# Substitutions at the interface of a minibinder and 3-hydroxyacyl-ACP dehydratase

The target, 3-hydroxyacyl-ACP dehydratase from Enterobacterales: MQIDTQNNIGMIGGNPHRFPMVLVDRIIQNDSKVITEKFVSLNDYEFRYANFTNLHEFVYPEWLVVESFFQSAGLFLNCAERDLSPYVISCKNIQFQRAIIAGEIIQHHVFLDVQKDSFIIVSGKSKVCEETVVSYQQVWLGFQQRESQHG

The starting minibinder, 69 residues long: MKVKVKIKNNKEIFEVMYELSKLFSREEQREILINFLEAISENFLSGGKPVTRTLKFPKSGKSLTFTIE

Folding the sequences together gives this model.
């Protein structure tokens, strides 16, 4: 199966139970700084049990925001092209400023602070309409060979 | 309800979060994520020693015990 790295929308629309989940909808910048976007849709799989009479059910899970940020950070390493998977070595300083709801667009800003042979250290922010909603400091990411199935 | 999980590979944490999201509220999921990340950091700084944490959620009566190794 071939994944189109320019547009990953097809993976999201096909199978609601897929892992790894593709949580980067758009690449805005991919050079000395990485900027990506994740669109939070009412049709996102995470809202499959939401009741429209309970508006709090349309709050996007914070762990998905974090995973989306980590997938964005993987762009510094061309993980898809090199058949590598990033993983978290250490992450202590995540600050959540407010909830993110359906209809919002999350824009991740990722800065490469340190690059070594076996890991990177990144920092950054997840923003909605220029408002910082999550902050990340000293996130250590390692890399390993991607596995086609893990169980 | 009591849930018990072992995590042997740090990249599995989001796969585990996916399964736990079916069982825990959004607010509980935030606390679980923070504790996963703290435990991963502790495991790394100790040179790979297993880390076990138990989370209890008074509102729902649920609990989670997990081990990072």
């Amino acid at each position: 199966m071939q994944i189109d790295t320019q547009n990953n929308i097809g993976m999201i629309g096909g199978n609601p139970h897929r892992f790894p989940m593709v949580l980067v909808d758009r690449i805005i910048q991919n050079d000395s700084k990485v900027i990506t976007e994740k669109f939070v849709s009412l049709n996102d799989y995470e809202f499959r049990y939401a009741n429209f009479t309970n508006l709090h059910e349309f709050v996007y899970p914070e762990w998905l925001v974090v995973e989306s940020f980590f997938q964005s950070a993987g762009l510094f390493l061309n993980c898809a092209e090199r058949d590598l998977s990033p993983y978290v070595i250490s992450c202590k300083n995540i600050q959540f400023q407010r909830a993110i709801i359906a209809g919002e667009i999350i824009q991740h800003h990722v800065f490469l602070d340190v690059q070594k042979d076996s890991f990177i250290i990144v920092s950054g922010k997840s923003k909605v309409c220029e408002e910082t909603v999550v902050s990340y400091q000293q996130v250590w990411l390692g890399f390993q060979q991607r596995e086609s199935q893990h169980g | 309800m009591k849930v018990k999980v072992k995590i042997k590979n740090n990249k599995e944490i989001f796969e585990v979060m996916y399964e736990l999201s079916k069982l825990f509220s959004r607010e509980e999921q935030r606390e679980i994520l923070i504790n996963f990340l703290e435990a991963i950091s502790e495991n790394f700084l100790s040179g790979g020693k297993p880390v076990t944490r138990t989370l209890k959620f008074p509102k729902s009566g649920k609990s989670l015990t997990f081990t990072i190794e």

The site comprised a target helix carrying Glu62, Trp63, Val66, Glu67 and Phe70, a strand running from Tyr87 to Ser90, and neighboring loops. The binder laid two helices across it. All structures and effects on binding described here were computed, and none has been tested experimentally.

## 1. Arg26 to glutamate, Phe44 to leucine

The variant with glutamate in place of binder Arg26 and leucine in place of Phe44 was predicted to bind far less strongly. On the second helix, Arg26 had hydrogen-bonded to the backbone of target Glu46 and Val59, while Phe44 rested against target Ile89 and Trp140. Glutamate cannot donate those bonds, but the variant could not be placed reliably, and either substitution might have been responsible.

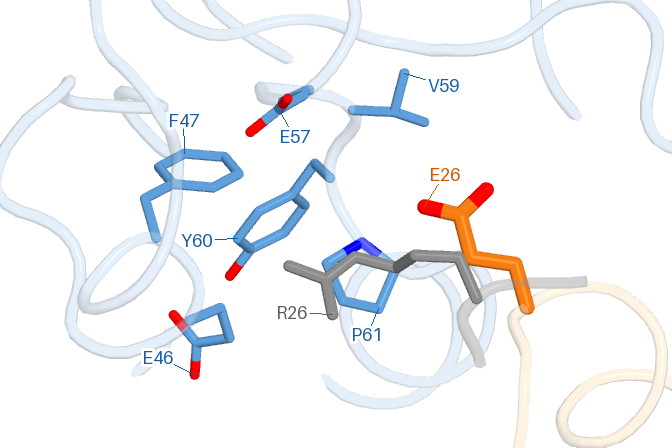
Glutamate (new, orange) in place of Arg26 (old, gray), near target Glu46, Val59 and Pro61 (blue). The close-ups each come from a single predicted structure, whose polar contacts are dashed; the text counts only contacts that most of the models share.

## 2. Tyr18 to serine, Phe44 to leucine

With serine in place of binder Tyr18 and leucine in place of Phe44, predicted binding was impaired. Tyr18, on the first helix, had met target His17, Phe19 and Trp63 and hydrogen-bonded to Tyr45. The binder shifted, with serine reaching only target Trp63 and leucine only Ile89. Losing either aromatic ring could have loosened the packing.

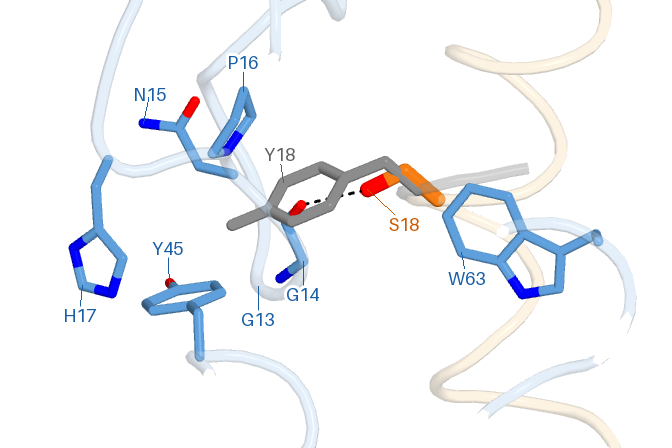
Serine in place of Tyr18, with target His17, Tyr45 and Trp63.

## 3. Arg30 to leucine

Leucine in place of binder Arg30 greatly weakened modeled binding. This second-helix position still lay against target Glu62 and Phe96, but the salt bridge to Glu62 was gone and the binder moved. Nonpolar contact apparently could not replace the charge pairing.

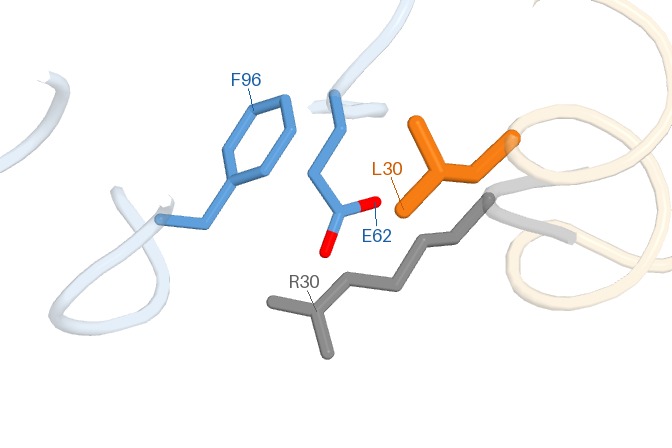
Leucine in place of Arg30, with target Glu62 and Phe96.

## 4. Arg26 to lysine, Leu37 to glutamate

Modeling lysine in place of binder Arg26 and glutamate in place of Leu37 suggested much poorer binding. No dependable complex emerged. Lysine kept the charge but lacked arginine's branched hydrogen-bonding group, while glutamate put an acid where Leu37, on the second helix, had touched target Cys91. Either could have been costly.

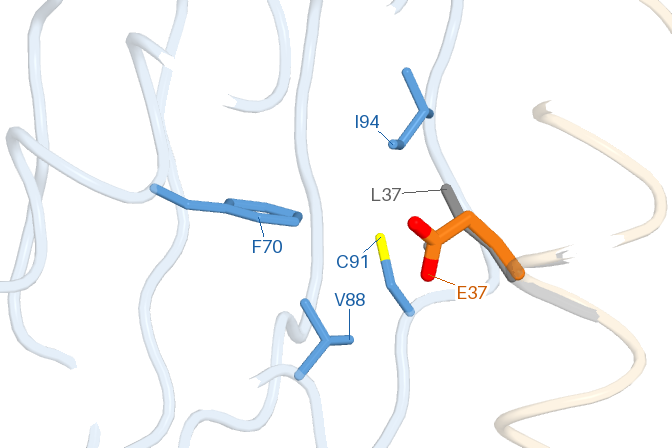
Glutamate in place of Leu37, overlaid on the earlier pose near target Phe70 and Cys91.

## 5. Arg30 to methionine

Introducing methionine in place of binder Arg30 was predicted to lower binding sharply. The binder's position was uncertain, but methionine, like leucine, cannot form a salt bridge with target Glu62. A long, flexible side chain seemed insufficient without the charge.

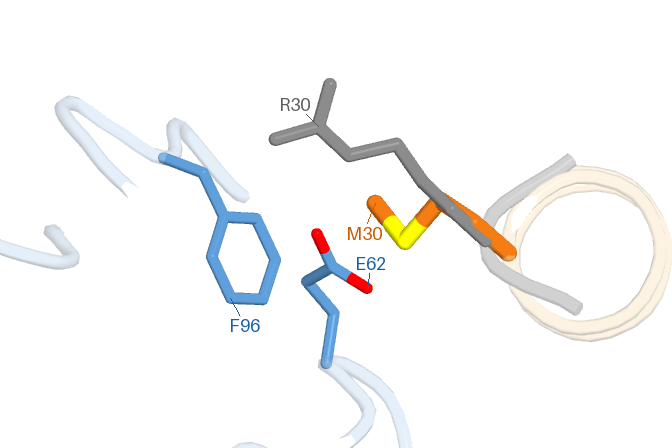
Methionine in place of Arg30, with target Glu62 and Phe96.

## 6. Arg26 to glycine, Gln29 to histidine

The variant with glycine in place of binder Arg26 and histidine in place of Gln29 was expected to bind far less strongly. Gln29 had lain against target Trp63 and hydrogen-bonded to it. Histidine may have fitted poorly there, and glycine removed the arginine side chain while perhaps loosening the helix. No trustworthy structure was available to settle the matter.

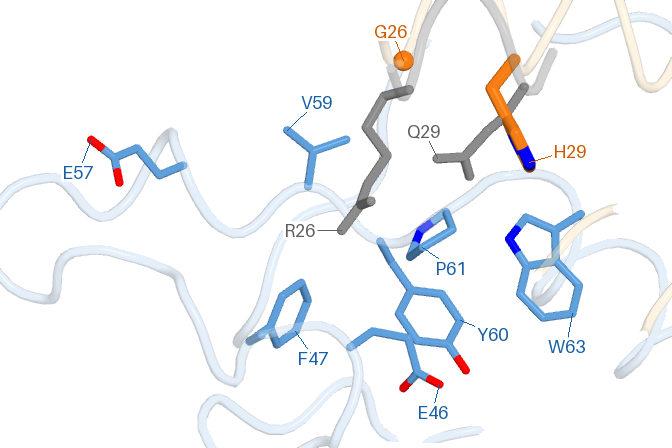
Glycine and histidine in place of Arg26 and Gln29, with target Val59, Pro61 and Trp63.

## 7. Arg26 to aspartate

Computed binding was impaired with aspartate in place of binder Arg26. The binder shifted, and the short acid only grazed target Val59, losing the backbone hydrogen bonds and the packing against Pro61. This lone substitution suggested that these target loops suit a long hydrogen-bond donor.

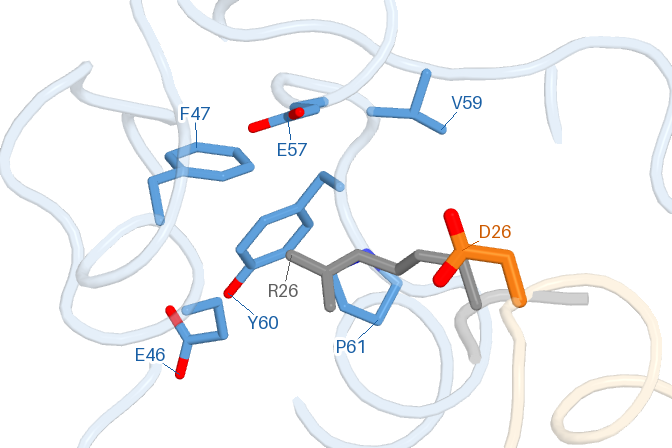
Aspartate in place of Arg26, with target Glu46, Val59 and Pro61.

## 8. Glu12 to aspartate, Phe14 to tyrosine

Aspartate in place of binder Glu12, together with tyrosine in place of Phe14, improved predicted binding. Glu12, in a loop, had made no lasting contact, whereas aspartate hydrogen-bonded to target His17, despite lying near the like charge of Glu67.

On the first helix, Phe14 had contacted target Trp63, Val66, Glu67 and Phe70. As the binder shifted, tyrosine kept Trp63 and Glu67, reached target Met21, Leu23 and Leu64, and hydrogen-bonded to the backbone of Pro20. Binder Asn10 also gained hydrogen bonds to target Gln144. Neither substitution could be credited alone, and both were carried forward in the best design so far.

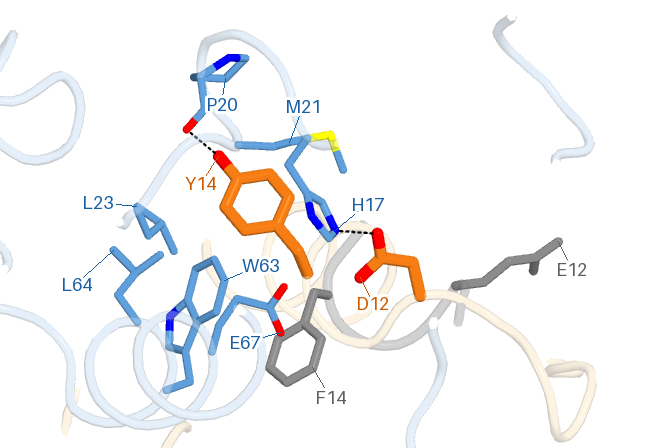
Aspartate and tyrosine in place of Glu12 and Phe14, with target His17, Pro20, Trp63 and Glu67.

## 9. Asn10 to histidine

Modeling histidine in place of binder Asn10 suggested much poorer binding than in the new best design. The loop asparagine had nestled against target Tyr87 and hydrogen-bonded to Gln144. In the shifted complex, histidine merely brushed target Tyr87 and Val88, so its ring probably could not reproduce the amide's geometry.

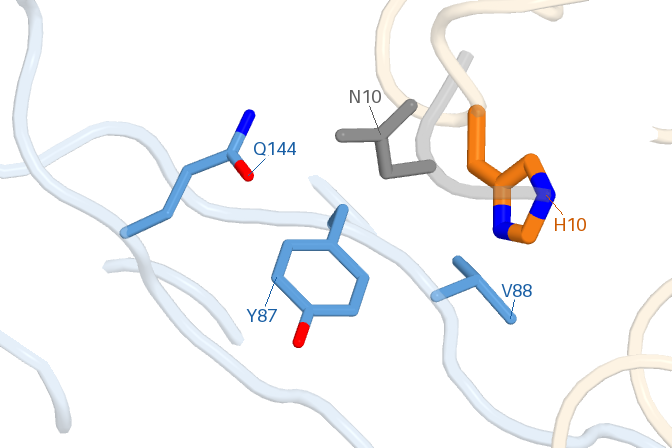
Histidine in place of Asn10, with target Tyr87, Val88 and Gln144.

## 10. Asn10 to histidine, Ile40 to valine

Introducing histidine in place of binder Asn10 along with valine in place of Ile40 lowered predicted binding. Histidine found no stable partner, and valine, like isoleucine, only skimmed target Val88 and Ile89. The loss was smaller than with histidine alone, which the contacts did not explain.

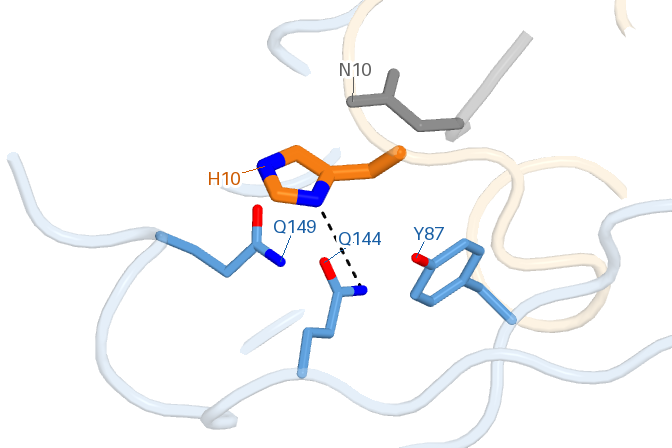
Histidine in place of Asn10, with target Tyr87, Gln144 and Gln149.

## 11. Asp12 to lysine, Ile34 to tryptophan

The variant with lysine in place of binder Asp12 and tryptophan in place of Ile34 was predicted to bind far less strongly. Lysine lost the hydrogen bond to target His17. Ile34, on the second helix, had sat against target Phe96, whereas tryptophan, perhaps too bulky, scarcely reached target Ile94. The binder moved, and its Asn10 also lost contacts with target Gln144.

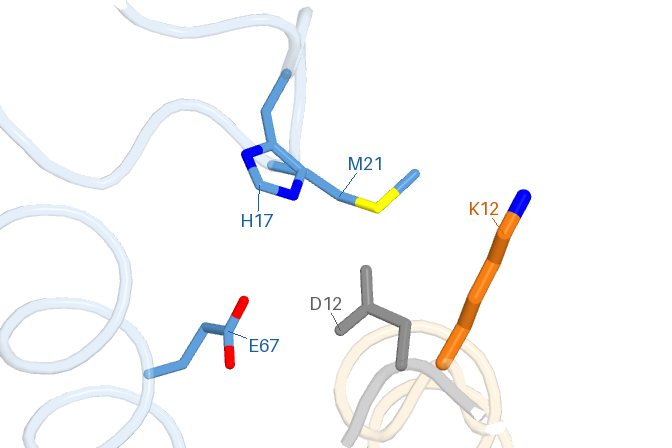
Lysine in place of Asp12, with target His17, Met21 and Glu67.

## 12. Asp12 to glutamate, Met17 to tyrosine

With glutamate in place of binder Asp12 and tyrosine in place of Met17, modeled binding was severely impaired. There was no reliable arrangement to inspect. A rigid ring may have crowded target Trp63, where the flexible first-helix methionine had fitted, or the longer acid may have missed target His17.

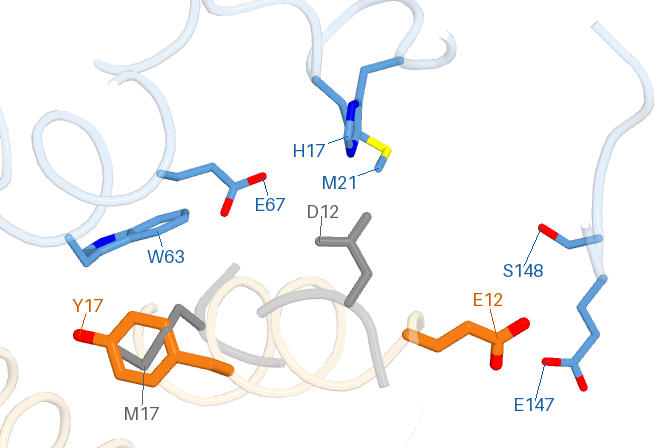
Glutamate and tyrosine in place of Asp12 and Met17, overlaid on the earlier pose near target His17 and Trp63.

## 13. Leu45 to alanine

Alanine in place of binder Leu45 improved computed binding. The leucine, on the second helix, had only grazed target Lys92, and alanine made no persistent contact, so the contacts did not account for the gain. Ala45 joined Asp12 and Tyr14 in the best design so far.

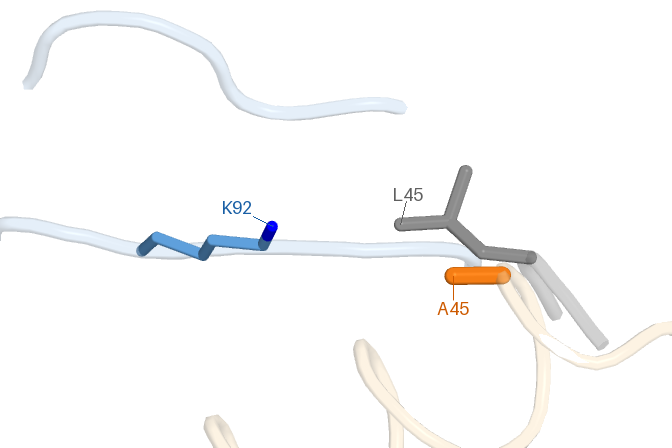
Alanine in place of Leu45, with target Lys92.

## 14. Ser41 to glycine

Modeling glycine in place of binder Ser41 suggested much poorer binding. Serine had hydrogen-bonded to target Ser90 and the backbone of Cys91. Glycine lost those bonds, and the binder settled elsewhere, where a new salt bridge from its Glu15 to target Arg48 did not compensate. The hydroxyl probably held the second helix in register.

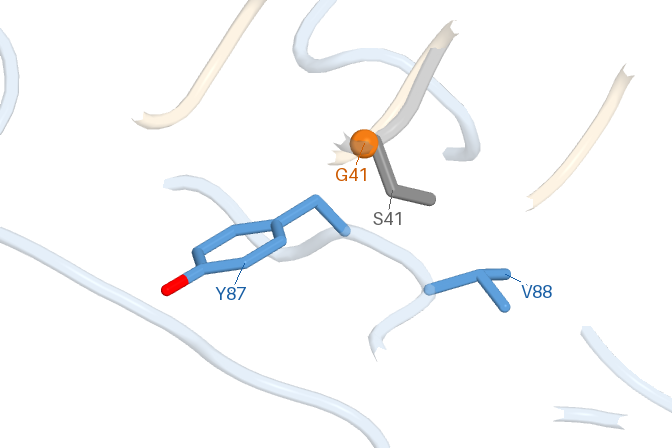
Glycine in place of Ser41 near target Tyr87 and Val88, with the old binder overlaid on the new pose.

## 15. Tyr14 to alanine

Introducing alanine in place of binder Tyr14 left predicted binding about intact. Of tyrosine's target partners, alanine retained only Glu67. The binder shifted, bringing its Glu15 against target Phe19 and its Tyr18 against target His17, which may have offset the loss. Tyr14 was kept.

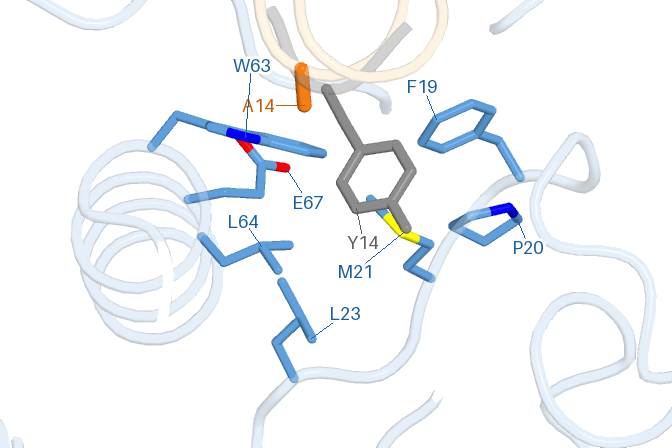
Alanine in place of Tyr14, with target Pro20, Trp63 and Glu67.

## 16. Tyr14 to phenylalanine

The variant with phenylalanine in place of binder Tyr14 was expected to bind about as strongly. The ring lost the bond to target Pro20 and returned to Val66 and Phe70. The hydroxyl thus seemed dispensable, hinting that Asp12 had contributed in round 8. The best design so far was unchanged.

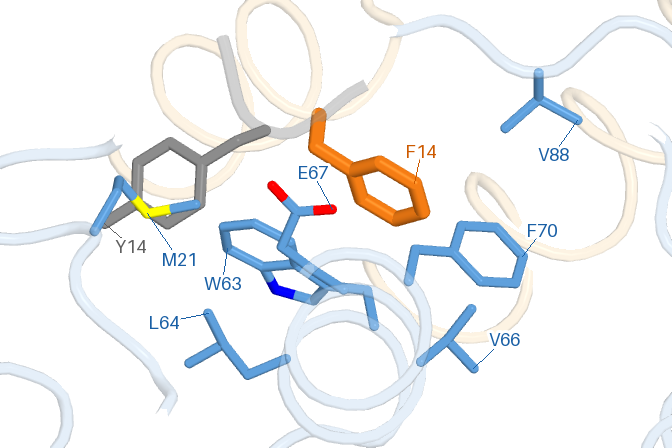
Phenylalanine in place of Tyr14, with target Trp63, Val66, Glu67 and Phe70.

## 17. Asn9 to leucine, Leu37 to proline

With leucine in place of binder Asn9 and proline in place of Leu37, predicted binding was badly impaired. The variant had no well-defined placement. Asn9 had been a peripheral loop residue, whereas Leu37 pressed against target Phe70 and Cys91. Disruption of the helix by proline seemed the likelier cause, though it was not isolated.

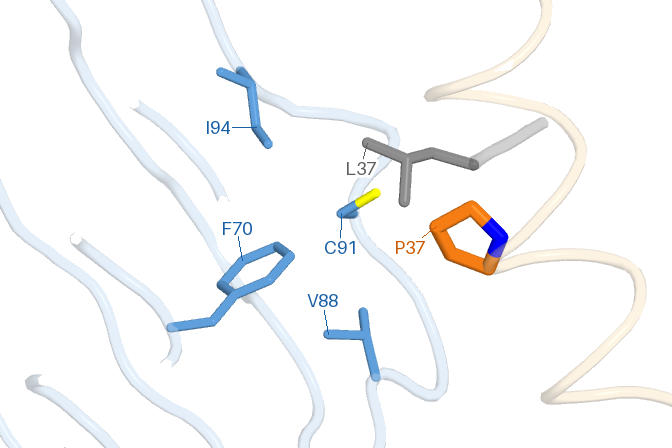
Proline in place of Leu37, overlaid on the earlier pose near target Phe70 and Cys91.

## 18. Ile40 to leucine

Leucine in place of binder Ile40 had essentially no effect on modeled binding and was not kept. Both side chains lightly touched target Val88 and Ile89, consistent with a tolerant position at the edge of the interface.

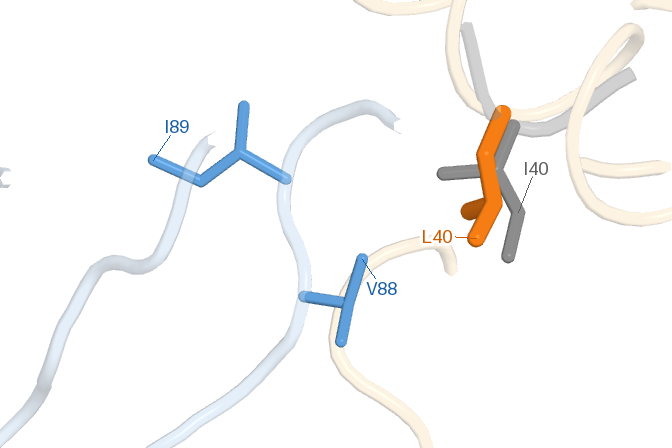
Leucine in place of Ile40, with target Val88 and Ile89.

## The final design and what the target wants

The best design overall, from round 13, carried Asp12, Tyr14 and Ala45 and was predicted to bind better than the start: MKVKVKIKNNKDIYEVMYELSKLFSREEQREILINFLEAISENFASGGKPVTRTLKFPKSGKSLTFTIE

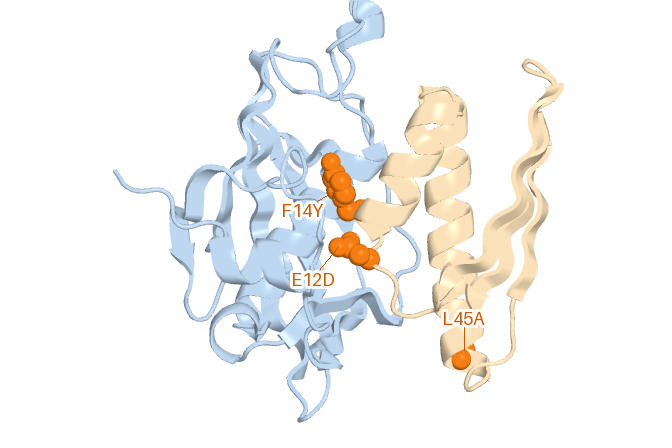
The final complex, with the target pale blue, the binder pale orange and the substituted side chains as orange spheres.

The predictions favored preserving the binder's polar anchors: arginine at 30 to pair with target Glu62, arginine at 26 to reach the backbone of target Val59, serine at 41 for target Ser90 and Cys91, and asparagine at 10 for target Gln144. A single substitution at each weakened predicted binding.

Around these, the favored designs kept binder Met17, Gln29 and Leu33 against target Trp63, Tyr18 against target Tyr45, and nonpolar Ile34, Leu37 and Phe44 along the second helix, although the evidence there came only from contacts and paired substitutions. Alanine was preferred to leucine at 45, aspartate probably suited 12, and positions 14 and 40 tolerated some change. The predictions argued against stripping charge or hydrogen-bonding groups from the anchors and, less certainly, against large rings at 17 and 34 or an acid or proline at 37.